Target, an RNA-processing protein from Methanosarcinales: MTQHIRAPNDRIGVIIGQKGNTKKIIEKKGQCKLKIDSKTGMVQIHDAKDPLEELRTRDAIAAIARGFSPEKALRIMDEEELTLETINLSNIATNEKEIKRISSRIIGTNGRMREHIEKMTDCNISIYGKTISIIGKPKEKQTAHTSIQMLINGAPHGPVYSFLEKKYREMIEQELLHPRKE

Starting minibinder: NFENITVEELEELFREFDGEIDEETYDEFMEMIEALFDRLMGKEREGFERVLDVLDELERRYFN

Predicted structure:
């Protein structure tokens, strides 16, 4: 089965990279070939040798398409458990003005709200066009998603910071109670 | 600028501020609060909770 990703025109160049370098790295890591149609923005994955690597390749390309740098997106292919989740603001907001308002709330003054979410959850967050995308491990990504959803719903900053700190402390307490991990 | 502010200093500044909280004032307090969170979140629970109390009251007064 061939995987497809639609990328905005301004992100196709980032997927390809200078002299095709990024494309070559993706193909090598994913053990596959990419067919990129610059006119439509369609990226197709061909000749994948491993279905699991193909899915990771799809997520990495999708992450670049949603505004992540190649460096951050390629972590999906390099690190187990990292996955991409995308929130589509078009499904939530009624117009472009509301989308911009929501995006600004998630970014925060001087970018600090997004930065604190990323630091406390060890996730990467991209706000691009009408989407908010998260790269992270399952539990950490869920915490980041919940924080973002609170902000989308209009929560004040205090409850969001309180939630983040609570979840961080729960993680530390869990490590103290179950210290032996492989 | 606010890298060295203490929790006690933030609390005193906010307690003594009796004027209307306009956008500029809100932004200034938020910068102080966020600088303290950079040092306190996940590290000093009592300090974090005190700053959080200031934040909650700031937003209650500003957004009403």
């Amino acid at each position: 089965m061939t995987q497809h990703i639609r990328a905005p025109n301004d992100r196709i160049g980032v997927i390809i990279g200078q002299k095709g370098n990024t494309k070559k790295i993706i193909e090598k890591k994913g053990q596959c070939k990419l067919k990129i149609d610059s006119k439509t923005g369609m990226v197709q994955i061909h000749d994948a040798k491993d279905p699991l690597e193909e899915l990771r390749t799809r997520d990495a390309i999708a992450a670049i398409a949603r505004g992540f740098s190649p460096e951050k997106a390629l972590r999906i292919m390099d690190e187990e458990e990292l996955t991409l989740e995308t929130i589509n603001l078009s499904n939530i907001a009624t117009n472009e003005k509301e989308i911009k308002r929501i995006s600004s709330r998630i970014i925060g003054t001087n970018g600090r709200m997004r930065e604190h979410i990323e630091k406390m959850t060890d996730c990467n967050i991209s706000i691009y066009g009408k989407t908010i995308s998260i790269i992270g491990k399952p539990k950490e990504k869920q915490t980041a998603h919940t924080s973002i959803q609170m902000l989308i719903n209009g929560a004040p900053h205090g409850p969001v910071y309180s939630f983040l700190e609570k979840k961080y402390r729960e993680m530390i307490e869990q490590e103290l109670l179950h210290p032996r991990k492989e | 600028n606010f890298e060295n502010i203490t929790v006690e200093e933030l609390e005193e500044l906010f307690r003594e501020f009796d004027g209307e909280i306009d956008e500029e004032t809100y932004d200034e307090f938020m910068e102080m609060i966020e600088a303290l969170f950079d040092r306190l979140m996940g590290k000093e629970r009592e300090g974090f909770e005190r700053v959080l109390d200031v934040l909650d009251e700031l937003e209650r007064r500003y957004f009403n």

Every structure and binding outcome here comes from prediction, not measurement.

## Mutant 1

Q: Do R45E and F48Q strengthen predicted binding over the baseline, the starting design?

A: No, predicted binding gets far weaker. In the baseline, binder F48 in helix 3 rests against target Y161, S162 and E165, while binder R45 lies beside the like-charged target R169. Glutamate could in principle pair with that arginine, but the mutant has no reliable bound structure. Losing the aromatic ring may outweigh any gain in charge pairing, though the two effects cannot be separated.

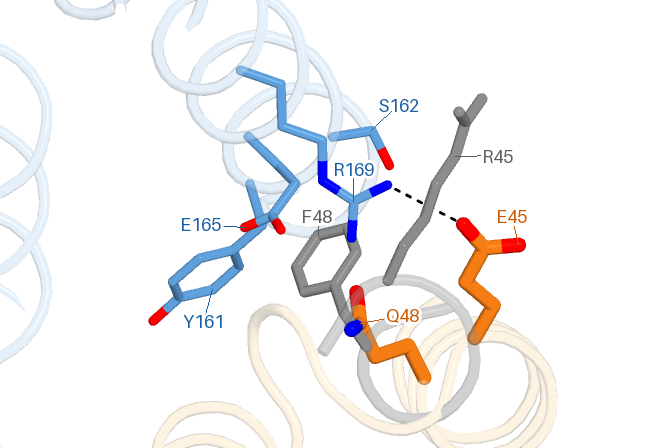
F48Q and R45E near target Y161, S162, E165 and R169, with old side chains gray, new ones orange and target residues blue. Dashes in these pictures mark polar contacts in a single prediction; the text follows the consensus of the predictions, so the two can differ.

## Mutant 2

Q: What do A35S, F37L and D38Q do to predicted affinity?

A: They reduce it sharply, leaving the binder's placement uncertain. In helix 2, binder A35 only grazes target R112, but binder F37 leans on target Y161, and binder D38 forms a salt bridge with target R112 and a hydrogen bond to H116. Glutamine has no charge and leucine no ring, so either could account for the loss.

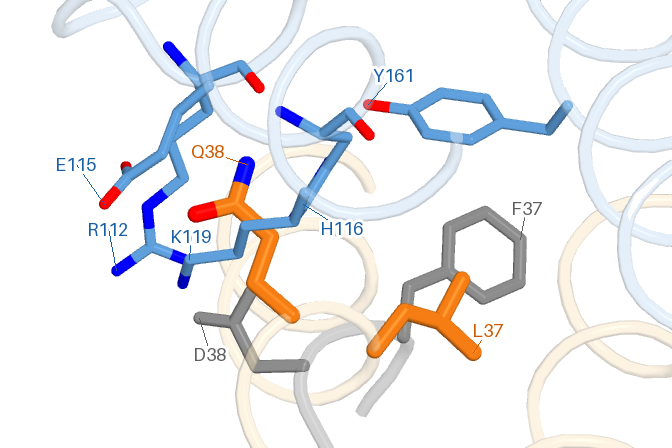
D38Q and F37L overlaid on the baseline pose, with target R112, H116 and Y161.

## Mutant 3

Q: True or false: with A35P and F48M, predicted binding falls below the baseline.

A: True, it is predicted to bind far less well, and no convincing complex forms. Proline at binder position 35 lacks a backbone NH and may distort helix 2. Methionine keeps position 48 hydrophobic but gives up the flat ring lying against target Y161. Either or both could be responsible.

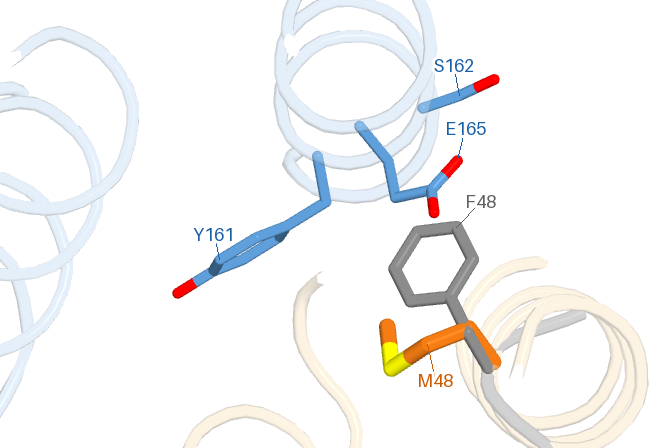
F48M placed on the baseline pose, beside target Y161, S162 and E165.

## Mutant 4

Q: Is the mutant with E34A, M41W and R45Q predicted to be the better binder?

A: No, it is predicted far worse, with no dependable pose. Binder M41 reaches from a loop to target M120 and Y161, where a rigid tryptophan may not fit. The other substitutions shorten binder E34, which meets target R112 and H116, and binder R45, which meets target R169, so crowding is only one candidate.

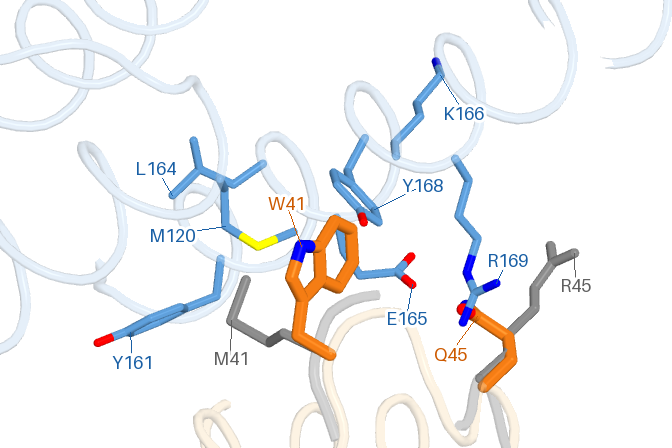
M41W and R45Q superimposed on the baseline pose, near target M120, Y161, E165 and R169.

## Mutant 5

Q: If the binder carried Y26W, F37M and E44D, would its predicted binding get stronger?

A: No, it is expected to weaken greatly. Binder Y26 and E44 only brush target H157 and R169, respectively, whereas binder F37 sits against target Y161. Losing that aromatic pairing is a plausible cause, but there is no trustworthy mutant complex to confirm it.

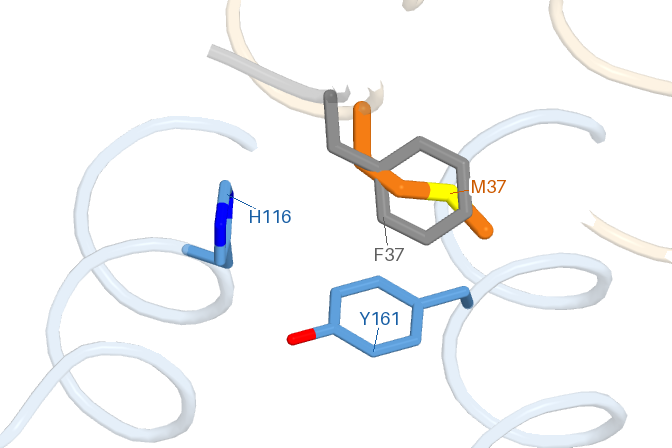
F37M beside target H116 and Y161.

## Mutant 6

Q: Do F2Y and D56T strengthen predicted binding to the target?

A: Yes, predicted binding strengthens, and both substitutions enter the baseline. Binder position 2 makes no lasting target contact with either side chain. Binder D56 in helix 3 skims target G158 and P159, and threonine gives up even that. Binder E59 also loses a hydrogen bond to target H157, while keeping those to the target backbone. These contacts do not explain the gain.

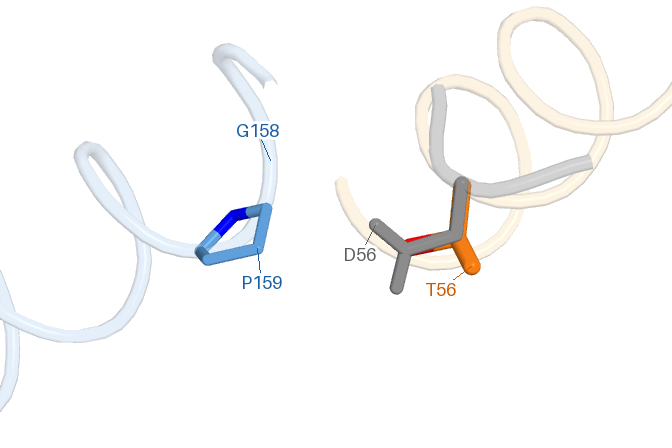
D56T near target G158 and P159.

## Mutant 7

Q: What do M30D, F37M and G42A do to computed affinity?

A: They reduce it greatly, and the binder finds no settled position. The backbone of binder G42 hydrogen-bonds to target E165, and alanine may resist a loop shape that glycine allows. The binder also loses the F37 ring against target Y161 and gains a charge at position 30, on the fringe of target H157. No single cause is isolated.

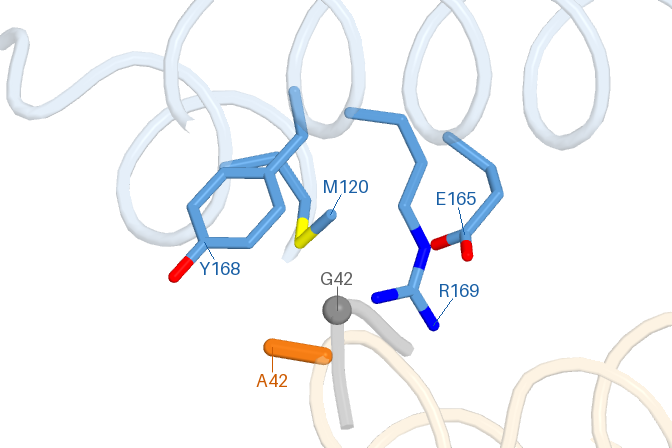
G42A overlaid on the baseline pose, with target M120, E165, Y168 and R169.

## Mutant 8

Q: True or false: with K43E, F48R and E59G, predicted binding falls below the baseline.

A: True, predicted binding is far poorer, with no reliable pose. K43E might relieve repulsion from target K119. However, F48R puts a charge where a ring lies on target Y161, and E59G removes the carboxylate that hydrogen-bonds to the backbone of target H157 and G158. Those losses probably dominate.

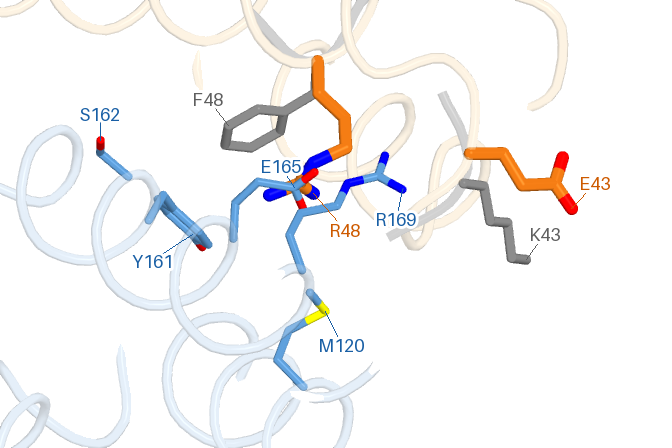
F48R and K43E placed on the baseline pose, near target M120, Y161, E165 and R169.

## Mutant 9

Q: Is the mutant with F37N, F48V and L55R predicted to be the better binder?

A: No, it is predicted much worse, and its docking is uncertain. Binder F37, F48 and L55 all touch target Y161, and the leucine also covers target H157 and G158. Making one polar, one smaller and one charged probably dismantles the hydrophobic surface around that tyrosine.

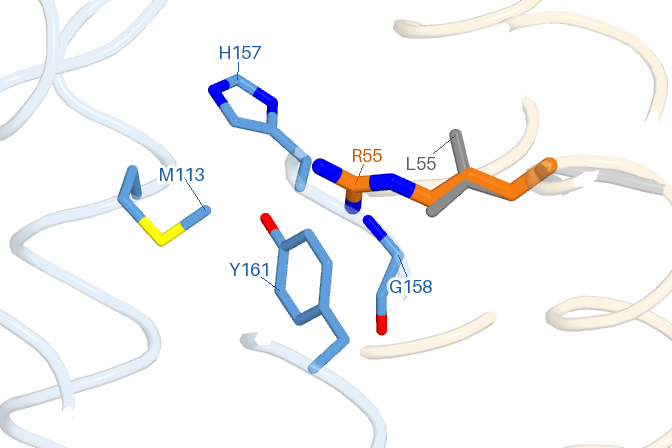
L55R superimposed on the baseline pose, with target H157, G158 and Y161.

## Mutant 10

Q: If the binder carried A35K, R45Y and E59K, would its modelled binding get stronger?

A: No, modelled binding would weaken severely, leaving no clear bound arrangement. Lysine cannot accept the hydrogen bonds that binder E59 takes from the backbone of target H157 and G158. A35K also brings positive charge near target R112, and R45Y changes the partner of target R169. Both lysines look unfavorable, but their shares are unknown.

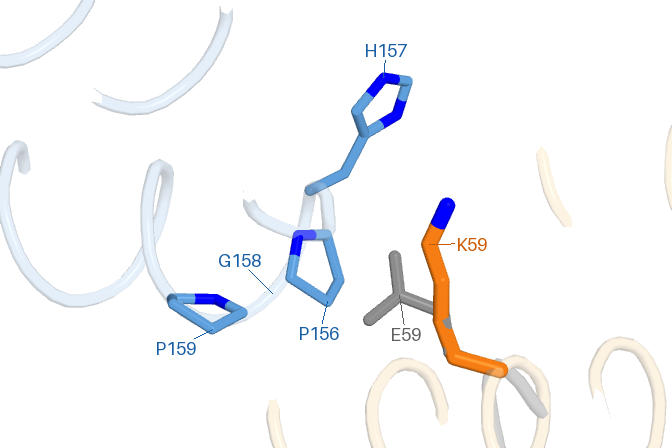
E59K overlaid on the baseline pose, beside target P156, H157, G158 and P159.

## Mutant 11

Q: Do M30F, A35E and F48M strengthen predicted binding to the target?

A: No, predicted binding gets far weaker, and no credible complex emerges. Binder M30 and A35 make only glancing contacts, while binder F48 rests on target Y161 and E165. F48M now fares badly without the proline of mutant 3, which suggests that the ring matters, although both mutants also alter position 35.

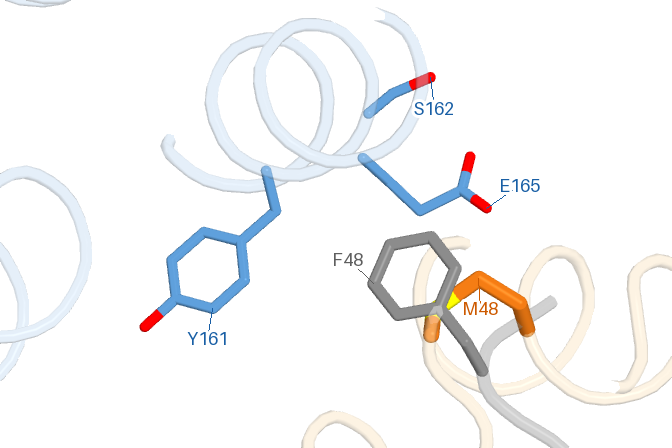
F48M beside target Y161, S162 and E165.

## Mutant 12

Q: What do E31D, E34G and T56N do to predicted affinity?

A: They raise it, and all three join the baseline. Binder E31 in helix 2 has no stable partner, but the shorter D31 hydrogen-bonds to target N110 and forms a salt bridge with R112. E34G gives up most of its contact with target R112 and H116, perhaps making room for a closer approach, and binder M41 now reaches target H116. Binder N56 only grazes target G158 and P159. The aspartate's bonds are an attractive explanation, but it is not tested alone.

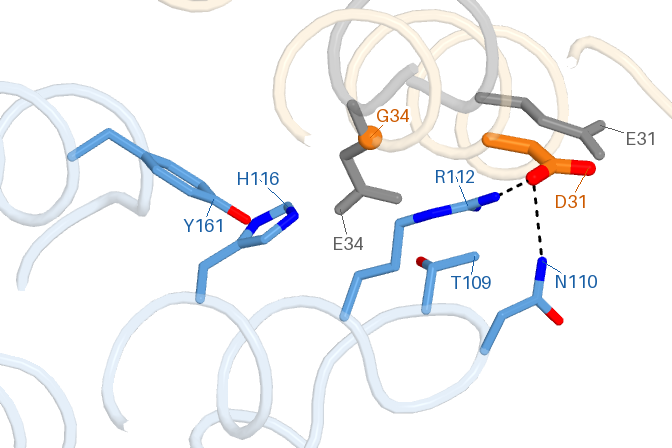
E34G and E31D with target N110, R112 and H116.

## Mutant 13

Q: True or false: with F14Y, R45K and F63L, predicted binding falls below the baseline.

A: False; it is predicted to bind better, and this mutant becomes the baseline. Binder R45 by now only brushes target R169, whereas K45 settles against it. The charge is unchanged, so a better fit is likelier than electrostatic relief. Binder positions 14 and 63 make no persistent target contact before or after, though they may contribute through the fold.

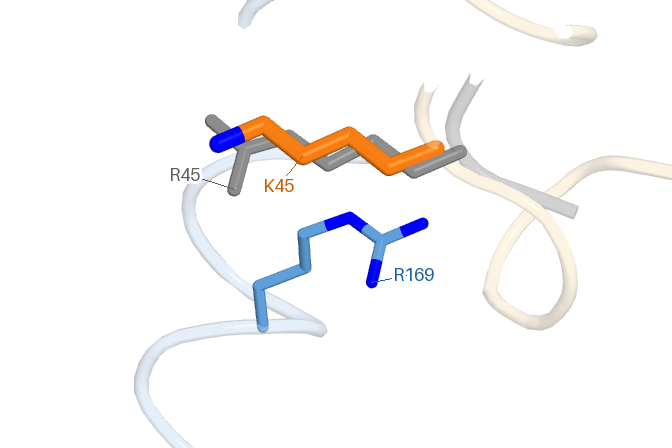
R45K next to target R169.

## Mutant 14

Q: Is the mutant with F48R, L52F and L55I predicted to be the better binder?

A: No, it is predicted far worse and cannot be placed reliably. Binder L52 lies over target G158 and S162, and binder L55 over target H157, G158 and Y161. The small glycine and serine allow a close approach, which a bulky phenylalanine or a β-branched isoleucine could spoil. Losing the binder's F48 ring might also suffice.

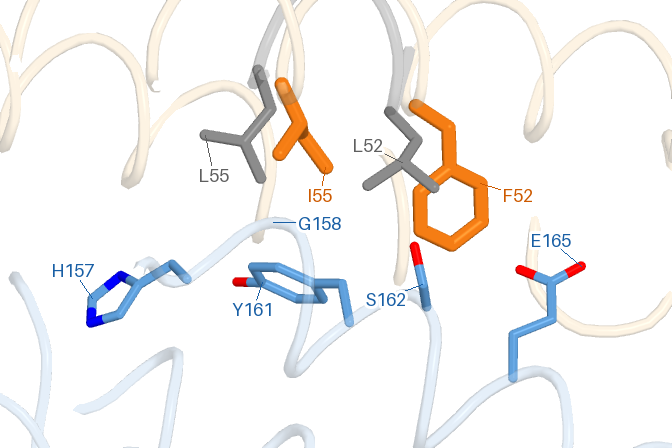
L52F and L55I facing target H157, G158, Y161 and S162.

## Mutant 15

Q: If the binder carried E3Q and D27E, would its predicted binding get stronger?

A: No, predicted binding would stay about the same, so neither substitution is kept. Binder position 3 has no stable target contact either way. Binder D27 hardly reaches target T109, and the longer E27 hydrogen-bonds to it. A bond at the interface's edge may add little because water competes for the same groups.

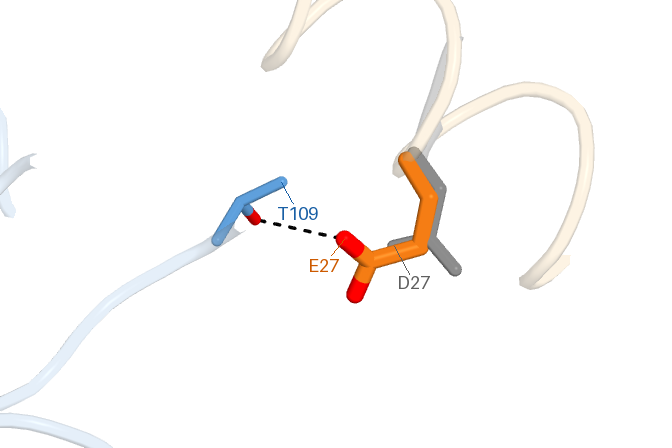
D27E beside target T109.

## Mutant 16

Q: Do F17G, G19E and E57D strengthen predicted binding to the target?

A: Yes, predicted binding is stronger, and the baseline takes all three. Binder positions 17 and 19 lie in a loop and 57 in helix 3, and none holds a target contact before or after. An effect on the binder's shape or overall charge is possible, but the contacts offer no explanation.

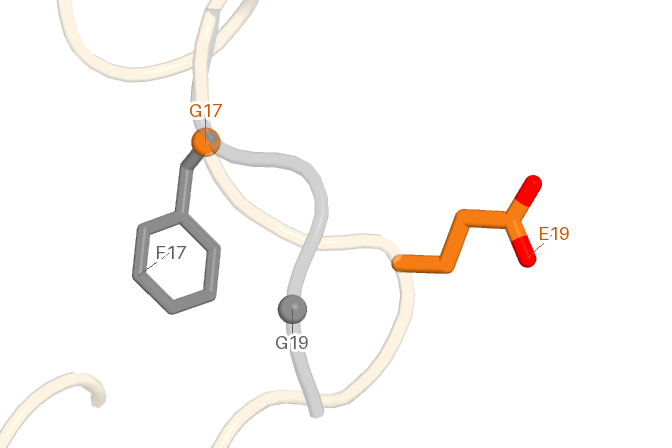
F17G and G19E, with no target residue close enough to draw.

## Mutant 17

Q: What do D31E and E59K do to computed affinity?

A: They reduce it drastically, leaving the bound structure in doubt. Binder D31 engages target N110 and R112, and one extra methylene may misalign those bonds. Still, earlier baselines dock with E31, so suspicion falls more on E59K, which again removes the acceptor for the backbone of target H157 and G158.

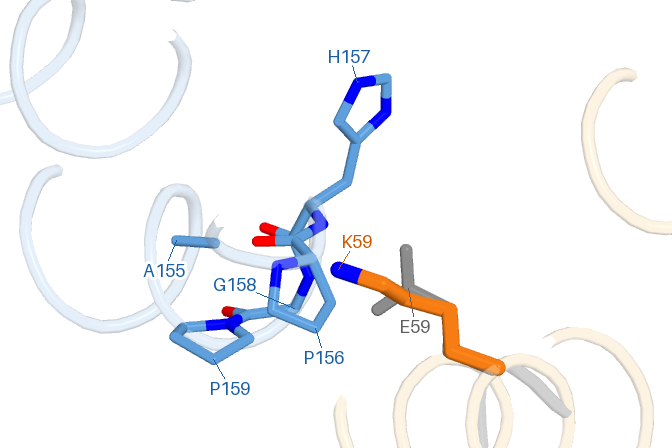
E59K placed on the baseline pose, near target P156, H157 and G158.

## Mutant 18

Q: True or false: with D31R, K45S and L52H, predicted binding falls below the baseline.

A: True, it is expected to bind far less well, and its pose is unreliable. D31R would turn attraction to target R112 into repulsion. K45S shortens the side chain lying along target R169, and L52H puts a polar ring against target G158 and S162. Any of these could contribute.

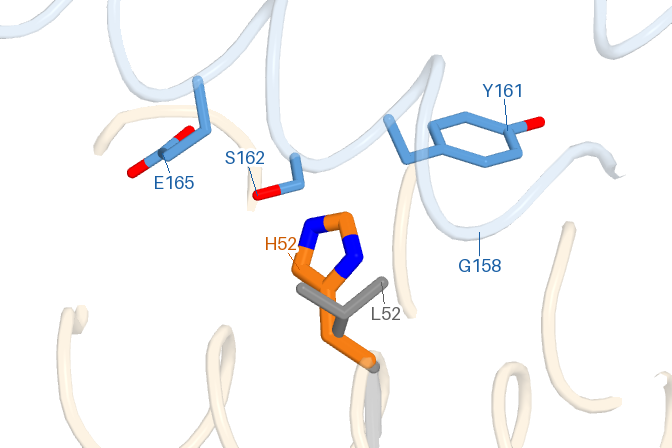
L52H superimposed on the baseline pose, with target G158, Y161, S162 and E165.

## What the predictions favor

The best design overall is mutant 16, which has a confidently modelled interface and is predicted to bind far better than the start. It carries F2Y, F14Y, F17G, G19E, E31D, E34G, R45K, D56N, E57D and F63L.

Its sequence: NYENITVEELEELYREGDEEIDEETYDEFMDMIGALFDRLMGKEKEGFERVLDVLNDLERRYLN

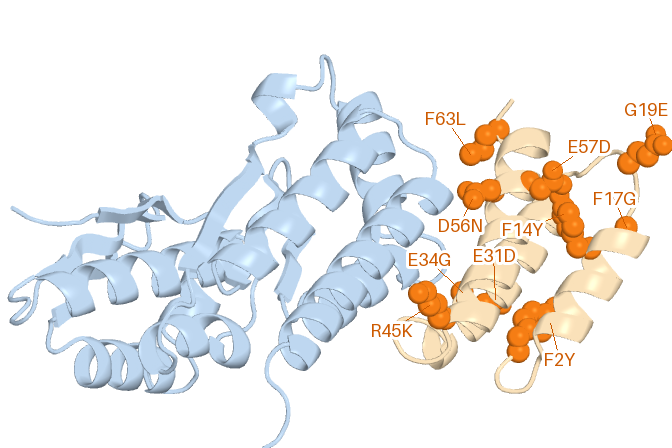
The final complex, with the target pale blue, the binder pale orange and side chains that differ from the start as orange spheres.

Because every mutant combines substitutions, preferences at single positions are inferences. The predictions favor a hydrophobic center around target Y161, built from phenylalanines at binder positions 37 and 48, a flexible methionine at 41 and leucine at 55. Next to it, binder L52 covers target G158 and S162.

Around that center they favor acidic side chains: binder D31 for target N110 and R112, binder D38 for target R112 and H116, and binder E59 for the backbone of target H157 and G158. Binder G42 offers its backbone to target E165, and binder K45 fits along target R169 despite their shared charge.

The predictions argue against replacing the central rings, reshaping the leucines, and removing or reversing those acidic charges. Every predicted gain leaves the hydrophobic center and binder D38 and E59 in place, changing only residues around them or away from the target.